An antibody Fv against the ribosomal silencing factor RsfS

The surface that this antibody covers on RsfS, a protein from Pseudomonadota, takes in part of a β-sheet, neighbouring loops and a helical stretch near the C-terminus. It mixes exposed aromatic and aliphatic side chains with acidic groups and open backbone.

Target: MSENQPVSREELTRIVIDALEDVKARDIRVLDVQDKSTITDLLIIASGTSTRHVGALAENVIFKAKHEAGIQPFSTEGELSNDWVVVDLLDVVVHIFTPETRDFYNLEKLWDTPPADAGQAE

Starting design: VH: EVQLVESGGGVVQPGGSLRLSCAASGFTTDNSYIHWVRQAPGKGLEWVSVIRGRRDKTYYADSVKGRFSISRDDSKNSLYLQMNSLRTEDTALYYCAKLPSLLALGSPPSDDDGYVWGQGTTVTVSS VL: QSVLTQPPSASGTPGQRVTISCSGSSSNTGLILVNWYQQLPGTAPKLLIYSINKRPSGVPDRFSGSKSGTSASLAISGLQSEDEADYYCAAPDDIYAYVFGGGTKLTVL

Predicted complex (target, then binder):
């Protein structure tokens, strides 16, 4: 690895996932959006069990991104309430929710196409 | 107060070019997603383009890809829409807007009350 | 490309409750996030409802939003003459793109 080279997207993804797992995130999902966007490449979606846990997950993601990947976040949103925190790392955007908030917004549905009409027939 | 003001509209022939400006106040464009939305006479709203500040990433509606270019100037806290190869169907009132998180990223609700549209600037493409 | 369908018109009398629907294709309009905009004649659109059911400061609570399945609704209770306007729903279309509904012209009789 050359010195002073930015980490690859793959390495940044690994660092983020490790940061989430270290603080016991639940239901981590990686969505590749490169075909649909020139703005970012990957979305990483995870759950914390409480607003405090969501906050701790976000803090560790920010910390590891800075210290292991050398990346300052473009933005961090939602830290006042911590039911939904977004850490925008430019090529990777991390969404961390409480489970109730994740279910309500269901952002994953934009990129997941369920089997046609299977869940809606009734 | 958060405000956007468009300018630079005018009359141009098909195949011509025009550059629209959007001056922002009350917030900085390097921390924001700012959109262009247009409305043809007597018609509904049509989304055109978005820019993310810092490293200035952009995305365009299929109808304008390759012809329109959105950009940002920090020194003037302004955005621009460069419109090339204009067609008669590009005739519209063009708005710049700071919109809530309808981007596919689904950013969380913000305490920021600065969701705002400008007043629009008119572009007429006719021979 | 996605299409959001709204009725082209709606009407009511002062004091009534009116609803305006917004529906789309099954794939992109699970209506994960839906915004509503009010456009008074000759003016720029104004945000009325964001994130399905949230009101920004200054929007009266007689405006409300909801969703069910692939359909979203804007409800206006206690209809007033100044509510006569065009109303647009908007939702994401894939990543970073918006789509607007065709708009509903509300007439207050």
């Amino acid at each position: 690895m050359s010195e002073n080279q930015p980490v690859s997207r793959e390495e940044l993804t690994r660092i983020v996932i490790d940061a989430l797992e270290d603080v016991k995130a639940r239901d981590i999902r990686v969505l590749d959006v490169q075909d649909k966007s020139t703005i970012t490449d990957l979305l990483i979606i995870a759950s914390g069990t409480s607003t405090r846990h969501v906050g701790a997950l976000a803090e560790n993601v920010i910390f590891k991104a800075k210290h292991e990947a050398g990346i300052q976040p473009f933005s961090t949103e939602g830290e006042l309430s911590n039911d939904w925190v977004v850490v925008d790392l430019l090529d990777v955007v991390v969404h961390i929710f409480t489970p109730e908030t994740r279910d309500f917004y269901n952002l994953e549905k934009l990129w997941d196409t369920p089997p046609a009409d299977a869940g809606q027939a009734e | 107060e958060v405000q956007l003001v468009e300018s630079g509209g005018g009359v141009v022939q098909p195949g011509g070019s025009l550059r629209l400006s959007c001056a922002a106040s009350g917030f900085t464009t390097d921390n924001s997603y700012i959109h262009w939305v247009r409305q043809a006479p007597g018609k509904g709203l049509e989304w055109v383009s978005v820019i993310r500040g810092r490293r200035d990433k952009t995305y365009y509606a299929d109808s304008v890809k390759g012809r329109f270019s959105i950009s940002r100037d920090d020194s003037k806290n302004s955005l621009y829409l460069q419109m090339n190869s204009l067609r008669t169907e590009d005739t519209a009132l063009y708005y710049c807007a700071k919109l809530p998180s309808l981007l596919a990223l689904g950013s969380p609700p913000s305490d920021d009350d600065g969701y705002v549209w400008g007043q629009g600037t008119t572009v007429t493409v006719s021979s | 490309q996605s299409v959001l369908t709204q009725p082209p018109s709606a009407s009511g009398t002062p004091g009534q409750r009116v609803t305006i629907s917004c529906s789309g294709s099954s794939s992109n309009t699970g209506l994960i996030l839906v915004n509503w905009y009010q456009q008074l004649p000759g003016t720029a659109p104004k945000l009325l409802i964001y994130s399905i059911n949230k009101r920004p400061s200054g929007v009266p609570d007689r405006f409300s939003g909801s969703k069910s399945g692939t359909s979203a609704s804007l409800a206006i209770s206690g209809l007033q003459s100044e509510d006569e306007a065009d109303y647009y729903c908007a939702a994401p279309d894939d990543i970073y793109a918006y789509v607007f509904g065709g708009g509903t012209k509300l007439t207050v009789l």

Nothing here is measured in a laboratory: the structures and the effect of each change are computed predictions. Numbering is sequential along each chain. Binder residues are marked VH or VL, and unmarked residues belong to the target. Each step alters the best design so far, called the template.

Step 1. VH L105P replaces a CDR-H3 leucine that has no stable contact with the target. Our model estimates that the change boosts binding, and it enters the template. The binder settles into a new pose, with the proline against Glu77, Gly78, Trp84 and Val86. Nearby, VH Ala104 meets Val86, VH Pro108 meets Leu80, and the VH Gly106 backbone hydrogen-bonds to Glu77. Proline restricts the backbone, and may hold the loop in a shape that suits this patch.

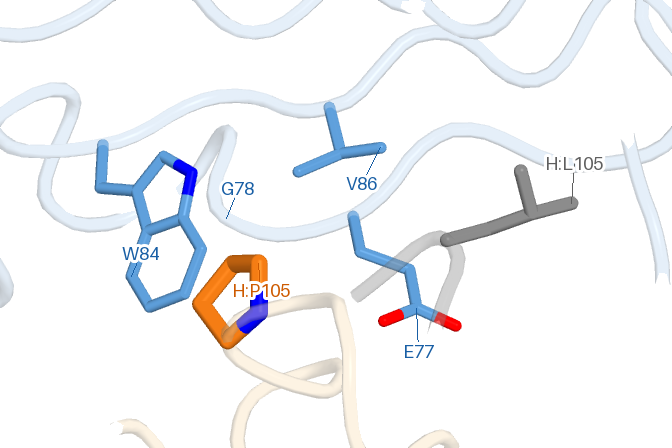
VH L105P beside Glu77, Gly78, Trp84 and Val86, with the old binder laid onto the new pose, the old side chain gray, the new one orange and target residues blue. Here and below, any dashes link polar atoms that lie close in one sampled model; the discussion ignores those that don't recur across predictions.

Step 2. VH Y33D replaces a CDR-H1 tyrosine that rests on Phe74 and hydrogen-bonds to Asp88. What this produces is weaker predicted binding, so the tyrosine stays. The aspartate only grazes Phe74, and new salt bridges from VH Arg52 to Asp88 and VH Lys57 to Asp91 do not compensate. The likely cost is losing both ring and hydroxyl while bringing negative charge near Asp88.

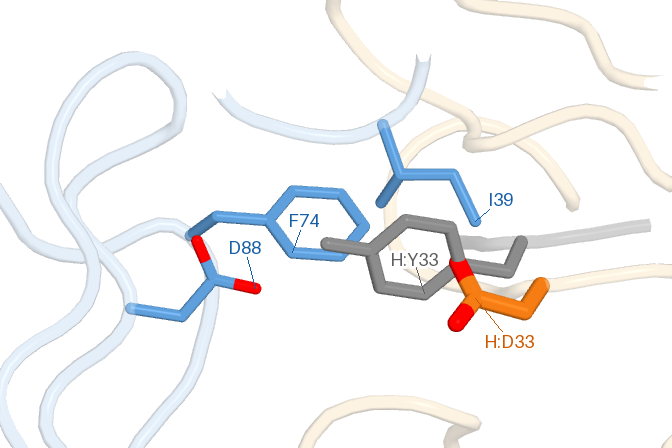
VH Y33D with Ile39, Phe74 and Asp88.

Step 3. VL K54R alters a CDR-L2 lysine that makes no lasting target contact. It would seem that this leaves predicted affinity about where it was, and the template is unchanged. The arginine forms a salt bridge with Asp83 and a hydrogen bond to Tyr105, while VH Pro108 leaves Leu80. Exposed polar contacts may do little more than repay the cost of displacing water.

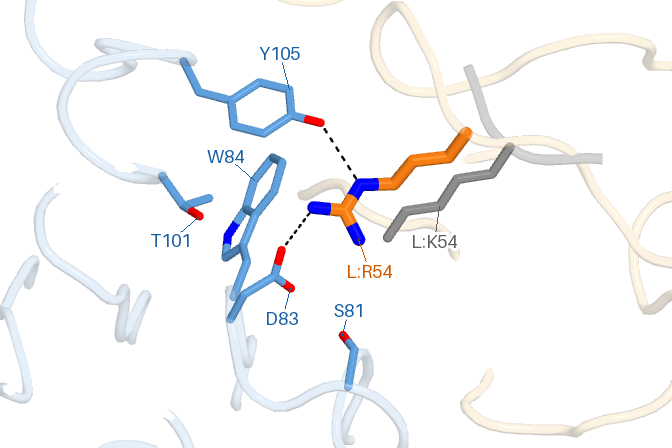
VL K54R with Ser81, Asp83, Trp84, Thr101 and Tyr105.

Step 4. VL L33M and VL D94N come together. The CDR-L1 leucine lies against Trp84 and Tyr105, and the CDR-L3 aspartate brushes Lys36. Our model estimates that the pair strengthens binding, and both are carried forward. The methionine keeps the same aromatic partners, and the asparagine makes a backbone hydrogen bond with Trp111. Elsewhere, VH Lys57 pairs with Asp41, VH Leu103 reaches Ile39 and VL Lys67 bonds to the Phe104 backbone, although other hydrogen bonds lapse. A flexible methionine may fit the rings better, or removing a negative charge may suit this acidic target, but neither change is tested alone.

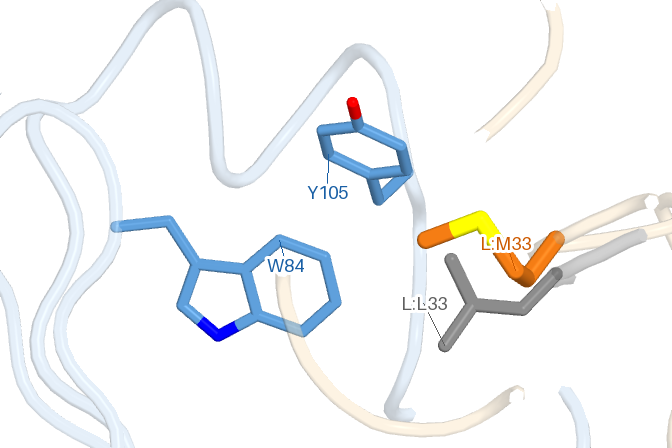
VL L33M with Trp84 and Tyr105.

Step 5. VL Y96S shortens a CDR-L3 tyrosine that leans on Thr38. The result is weaker computed binding, and the change is dropped. Serine keeps no steady hold on the target, and the neighbouring VL Asn94 and VL Ile95 lose backbone hydrogen bonds with Trp111 and Thr38. The ring probably helps seat the whole of CDR-L3.

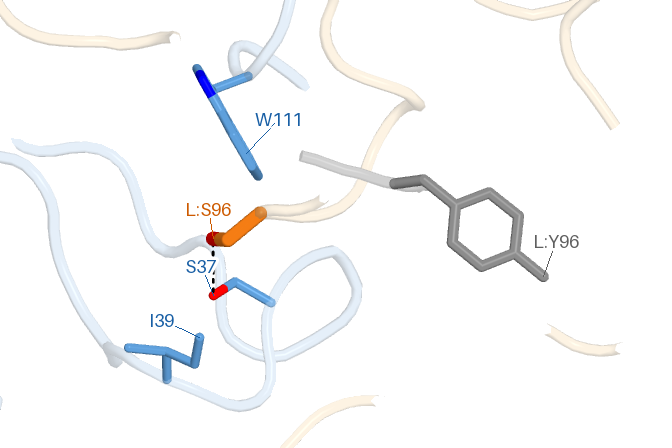
VL Y96S with Ser37, Ile39 and Trp111, the old binder laid onto the new pose.

Step 6. VH G106F adds a ring to CDR-H3 at a glycine that has no steady contact in this template. It would seem that predicted affinity ends up lower, so glycine remains. The phenylalanine reaches Gly78 and Trp84, but the pose moves, VH Pro105 loses Glu77 and Gly78, and VH Leu103 loses Ile39. The ring appears to compete with the proline for one patch, and the loop may also need glycine's backbone freedom.

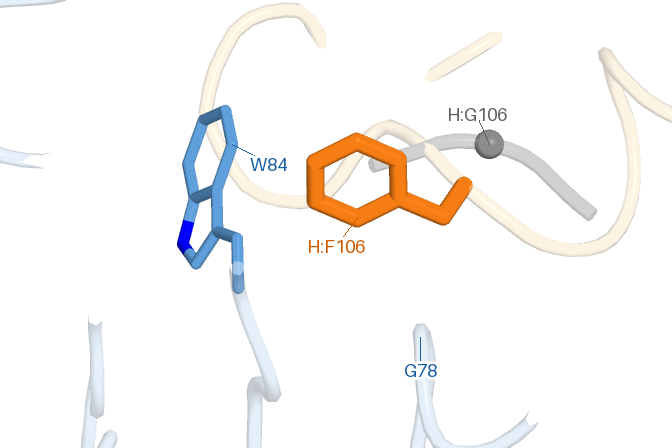
VH G106F with Gly78 and Trp84.

Step 7. VH N31F and VH P105I are made together. The CDR-H1 asparagine skims Phe74, while the proline covers Glu77, Gly78, Trp84 and Val86. Our model estimates that the pair greatly diminishes binding, and neither is kept. In an altered pose the phenylalanine lies against Phe74, but the isoleucine retains only Trp84, and VH Ala104 leaves Val86. Loss of proline's shape is a plausible cause, though this step cannot divide the blame.

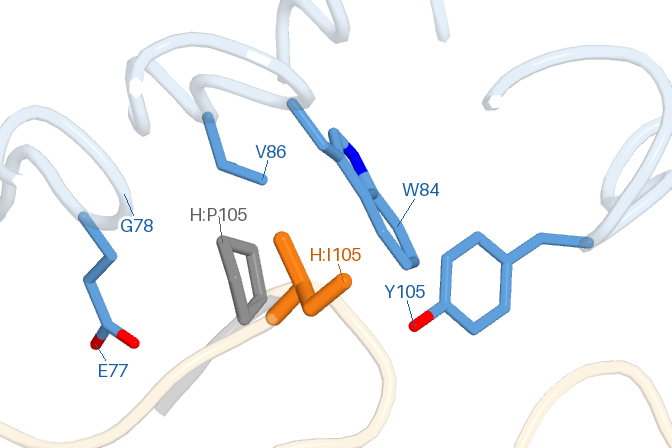
VH P105I with Glu77, Gly78, Trp84, Val86 and Tyr105.

Step 8. VL I52V trims one carbon from a CDR-L2 isoleucine that sits against Phe104 and Tyr105. What this produces is weaker modelled binding, so isoleucine is retained. Valine leaves Phe104 and scarcely reaches Tyr105. The binder shifts, and CDR-L3 loses backbone hydrogen bonds with Thr38 and Trp111. The extra length seems necessary to reach both rings.

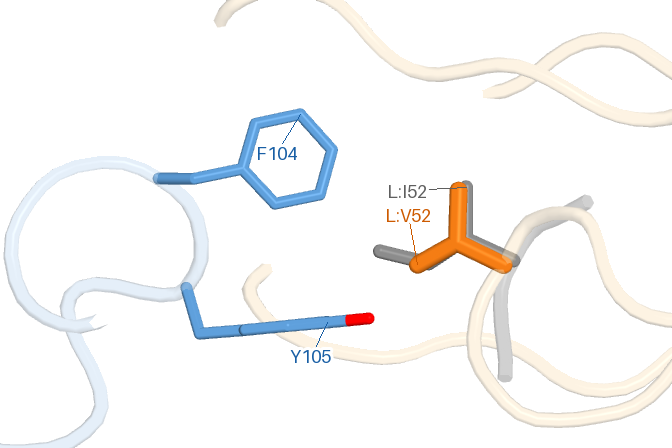
VL I52V with Phe104 and Tyr105.

Step 9. VH N31F is made alone, again replacing the asparagine that skims Phe74. It would seem that this leaves predicted affinity far lower, and it is set aside. The ring makes only glancing contact with Phe74, the pose changes, VH Lys57 loses Asp41, and VH Tyr59 loses Thr38 and Ile39. Bulk here apparently unsettles the binder whether or not the ring finds Phe74. This change could account for the loss in step 7, leaving the effect of VH P105I unknown.

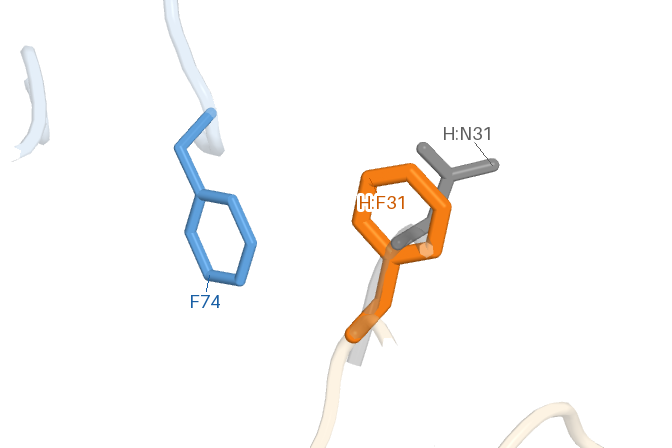
VH N31F with Phe74.

Step 10. VH L103A and VL I95V shrink a side chain in each CDR3. The leucine contacts Ile39, and the isoleucine shares a backbone-to-backbone hydrogen bond with Thr38. Our model estimates a large fall in binding, and the template stands. In the shifted pose the alanine has no stable partner, the valine merely brushes Lys36, and VH Ala104 loses Val86. Less nonpolar bulk probably loosens the fit, but the separate effects are unresolved.

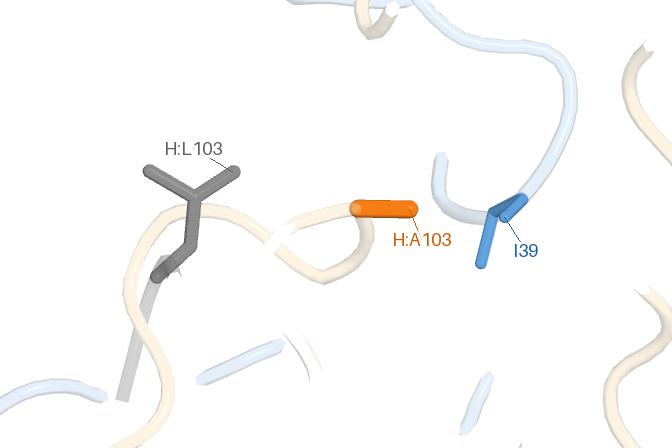
VH L103A with Ile39, the old binder laid onto the new pose.

Step 11. VH R55W and VH Y59F both alter CDR-H2. The arginine lies along Leu90 and forms a salt bridge with Asp91, while the tyrosine covers Thr38 and Ile39 and hydrogen-bonds to the Ile39 backbone. The pair produces weaker predicted binding and is not adopted. Tryptophan keeps Leu90 but cannot replace the salt bridge. As the binder moves, phenylalanine ends up against Ser37 and VH Tyr33 leaves Phe74. The missing charge may matter, though either change could be responsible.

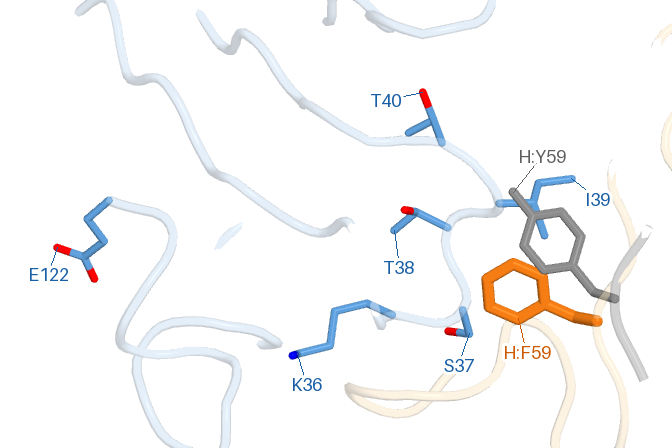
VH Y59F with Lys36, Ser37, Thr38, Ile39 and Thr40.

Step 12. VH Y59L replaces the same tyrosine, with its hold on Thr38 and Ile39, this time by itself. It would seem that predicted affinity comes out higher, and the leucine joins the template. It keeps contact with Ile39 in an adjusted pose, where VH Lys57 also meets Ile39, VH Arg52 bonds to the Ile39 backbone, and the VH Thr58 backbone bonds to Thr38. These gains come despite lost contacts, including the Asp41 salt bridge. The tyrosine hydroxyl is evidently dispensable, and a side chain smaller than either aromatic may let CDR-H2 fit this target loop more closely.

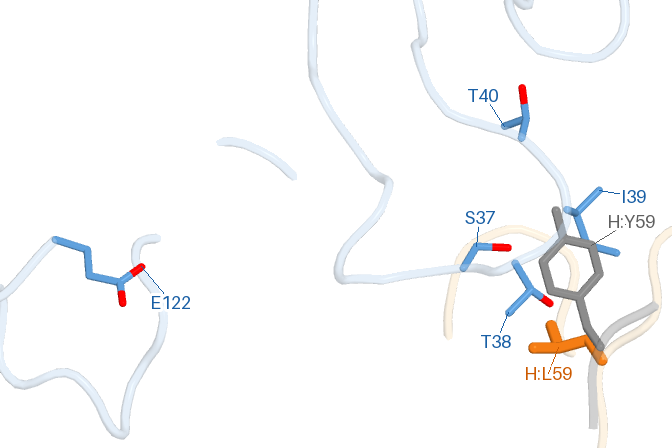
VH Y59L with Ser37, Thr38, Ile39 and Thr40.

Step 13. VL Y96S returns on the new template, where the tyrosine rests on Ile39 and Thr40. Our model estimates that it diminishes binding, and the tyrosine is kept. Serine just grazes Ser37, the pose shifts, and CDR-H3 loses contacts with Glu77 and Gly78. As in step 5, the ring seems to steady contacts beyond its own.

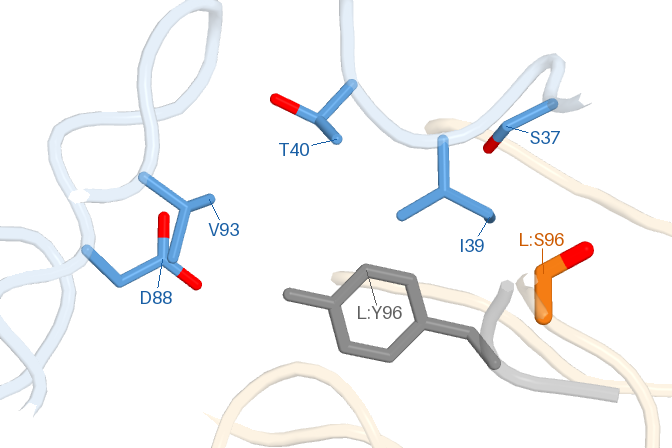
VL Y96S with Ser37, Ile39, Thr40, Asp88 and Val93.

Step 14. VL K54R is also repeated, at a lysine that still has no steady partner. What it produces is weaker computed binding, so lysine stays. The arginine again forms a salt bridge with Asp83, and the contacts do not explain the decline. On neither template does this bridge bring a predicted benefit.

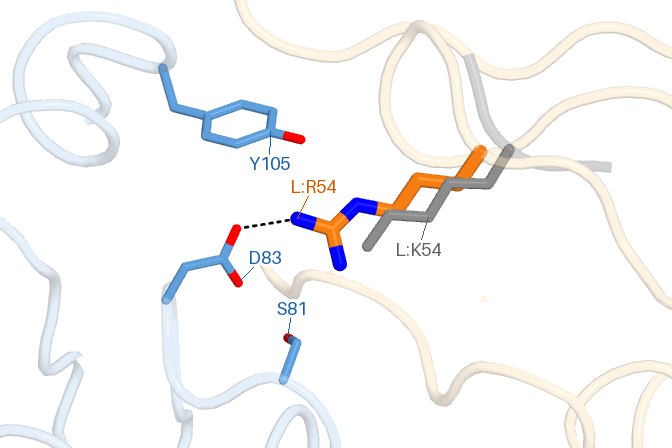
VL K54R with Ser81, Asp83 and Tyr105.

The best design overall is the template from step 12, carrying VH L105P, VH Y59L, VL L33M and VL D94N. Its interface is modelled with confidence, and it is predicted to bind far better than the starting design.

Final design: VH: EVQLVESGGGVVQPGGSLRLSCAASGFTTDNSYIHWVRQAPGKGLEWVSVIRGRRDKTLYADSVKGRFSISRDDSKNSLYLQMNSLRTEDTALYYCAKLPSLLAPGSPPSDDDGYVWGQGTTVTVSS VL: QSVLTQPPSASGTPGQRVTISCSGSSSNTGLIMVNWYQQLPGTAPKLLIYSINKRPSGVPDRFSGSKSGTSASLAISGLQSEDEADYYCAAPDNIYAYVFGGGTKLTVL

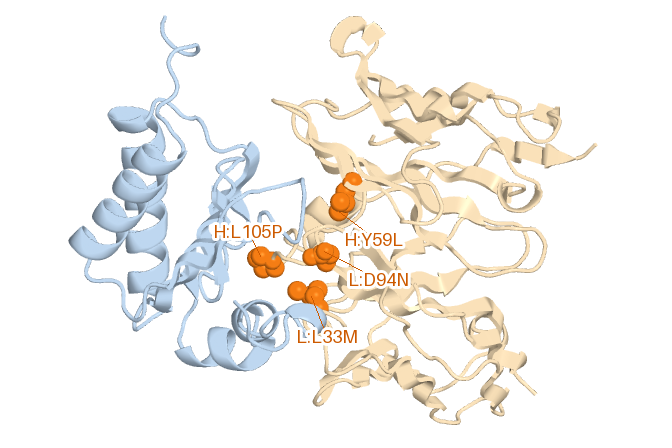
The whole final complex, with the target pale blue, the binder pale orange and the side chains that differ from the start as orange spheres.

On this target, the predictions favor close nonpolar fit supported by well-placed hydrogen bonds. The patch around Trp84 and Val86 suits proline at VH 105, with glycine beside it at VH 106. The loop from Ser37 to Thr40 suits leucine at VH 59 and tyrosine at VL 96. Phe74 and Asp88 call for the ring and hydroxyl of VH Tyr33, while Phe104 and Tyr105 call for the full length of VL Ile52.

Less certain, because they are tested only in pairs, are VL Met33 with VL Asn94, the bulk of VH Leu103 and VL Ile95 against Trp111, and the charge of VH Arg55 opposite Asp91. The predictions argue against phenylalanine at VH 31 or VH 106, an acid at VH 33, shortening VL Ile52 or VL Tyr96, and adding arginine at VL 54 merely to gain a salt bridge.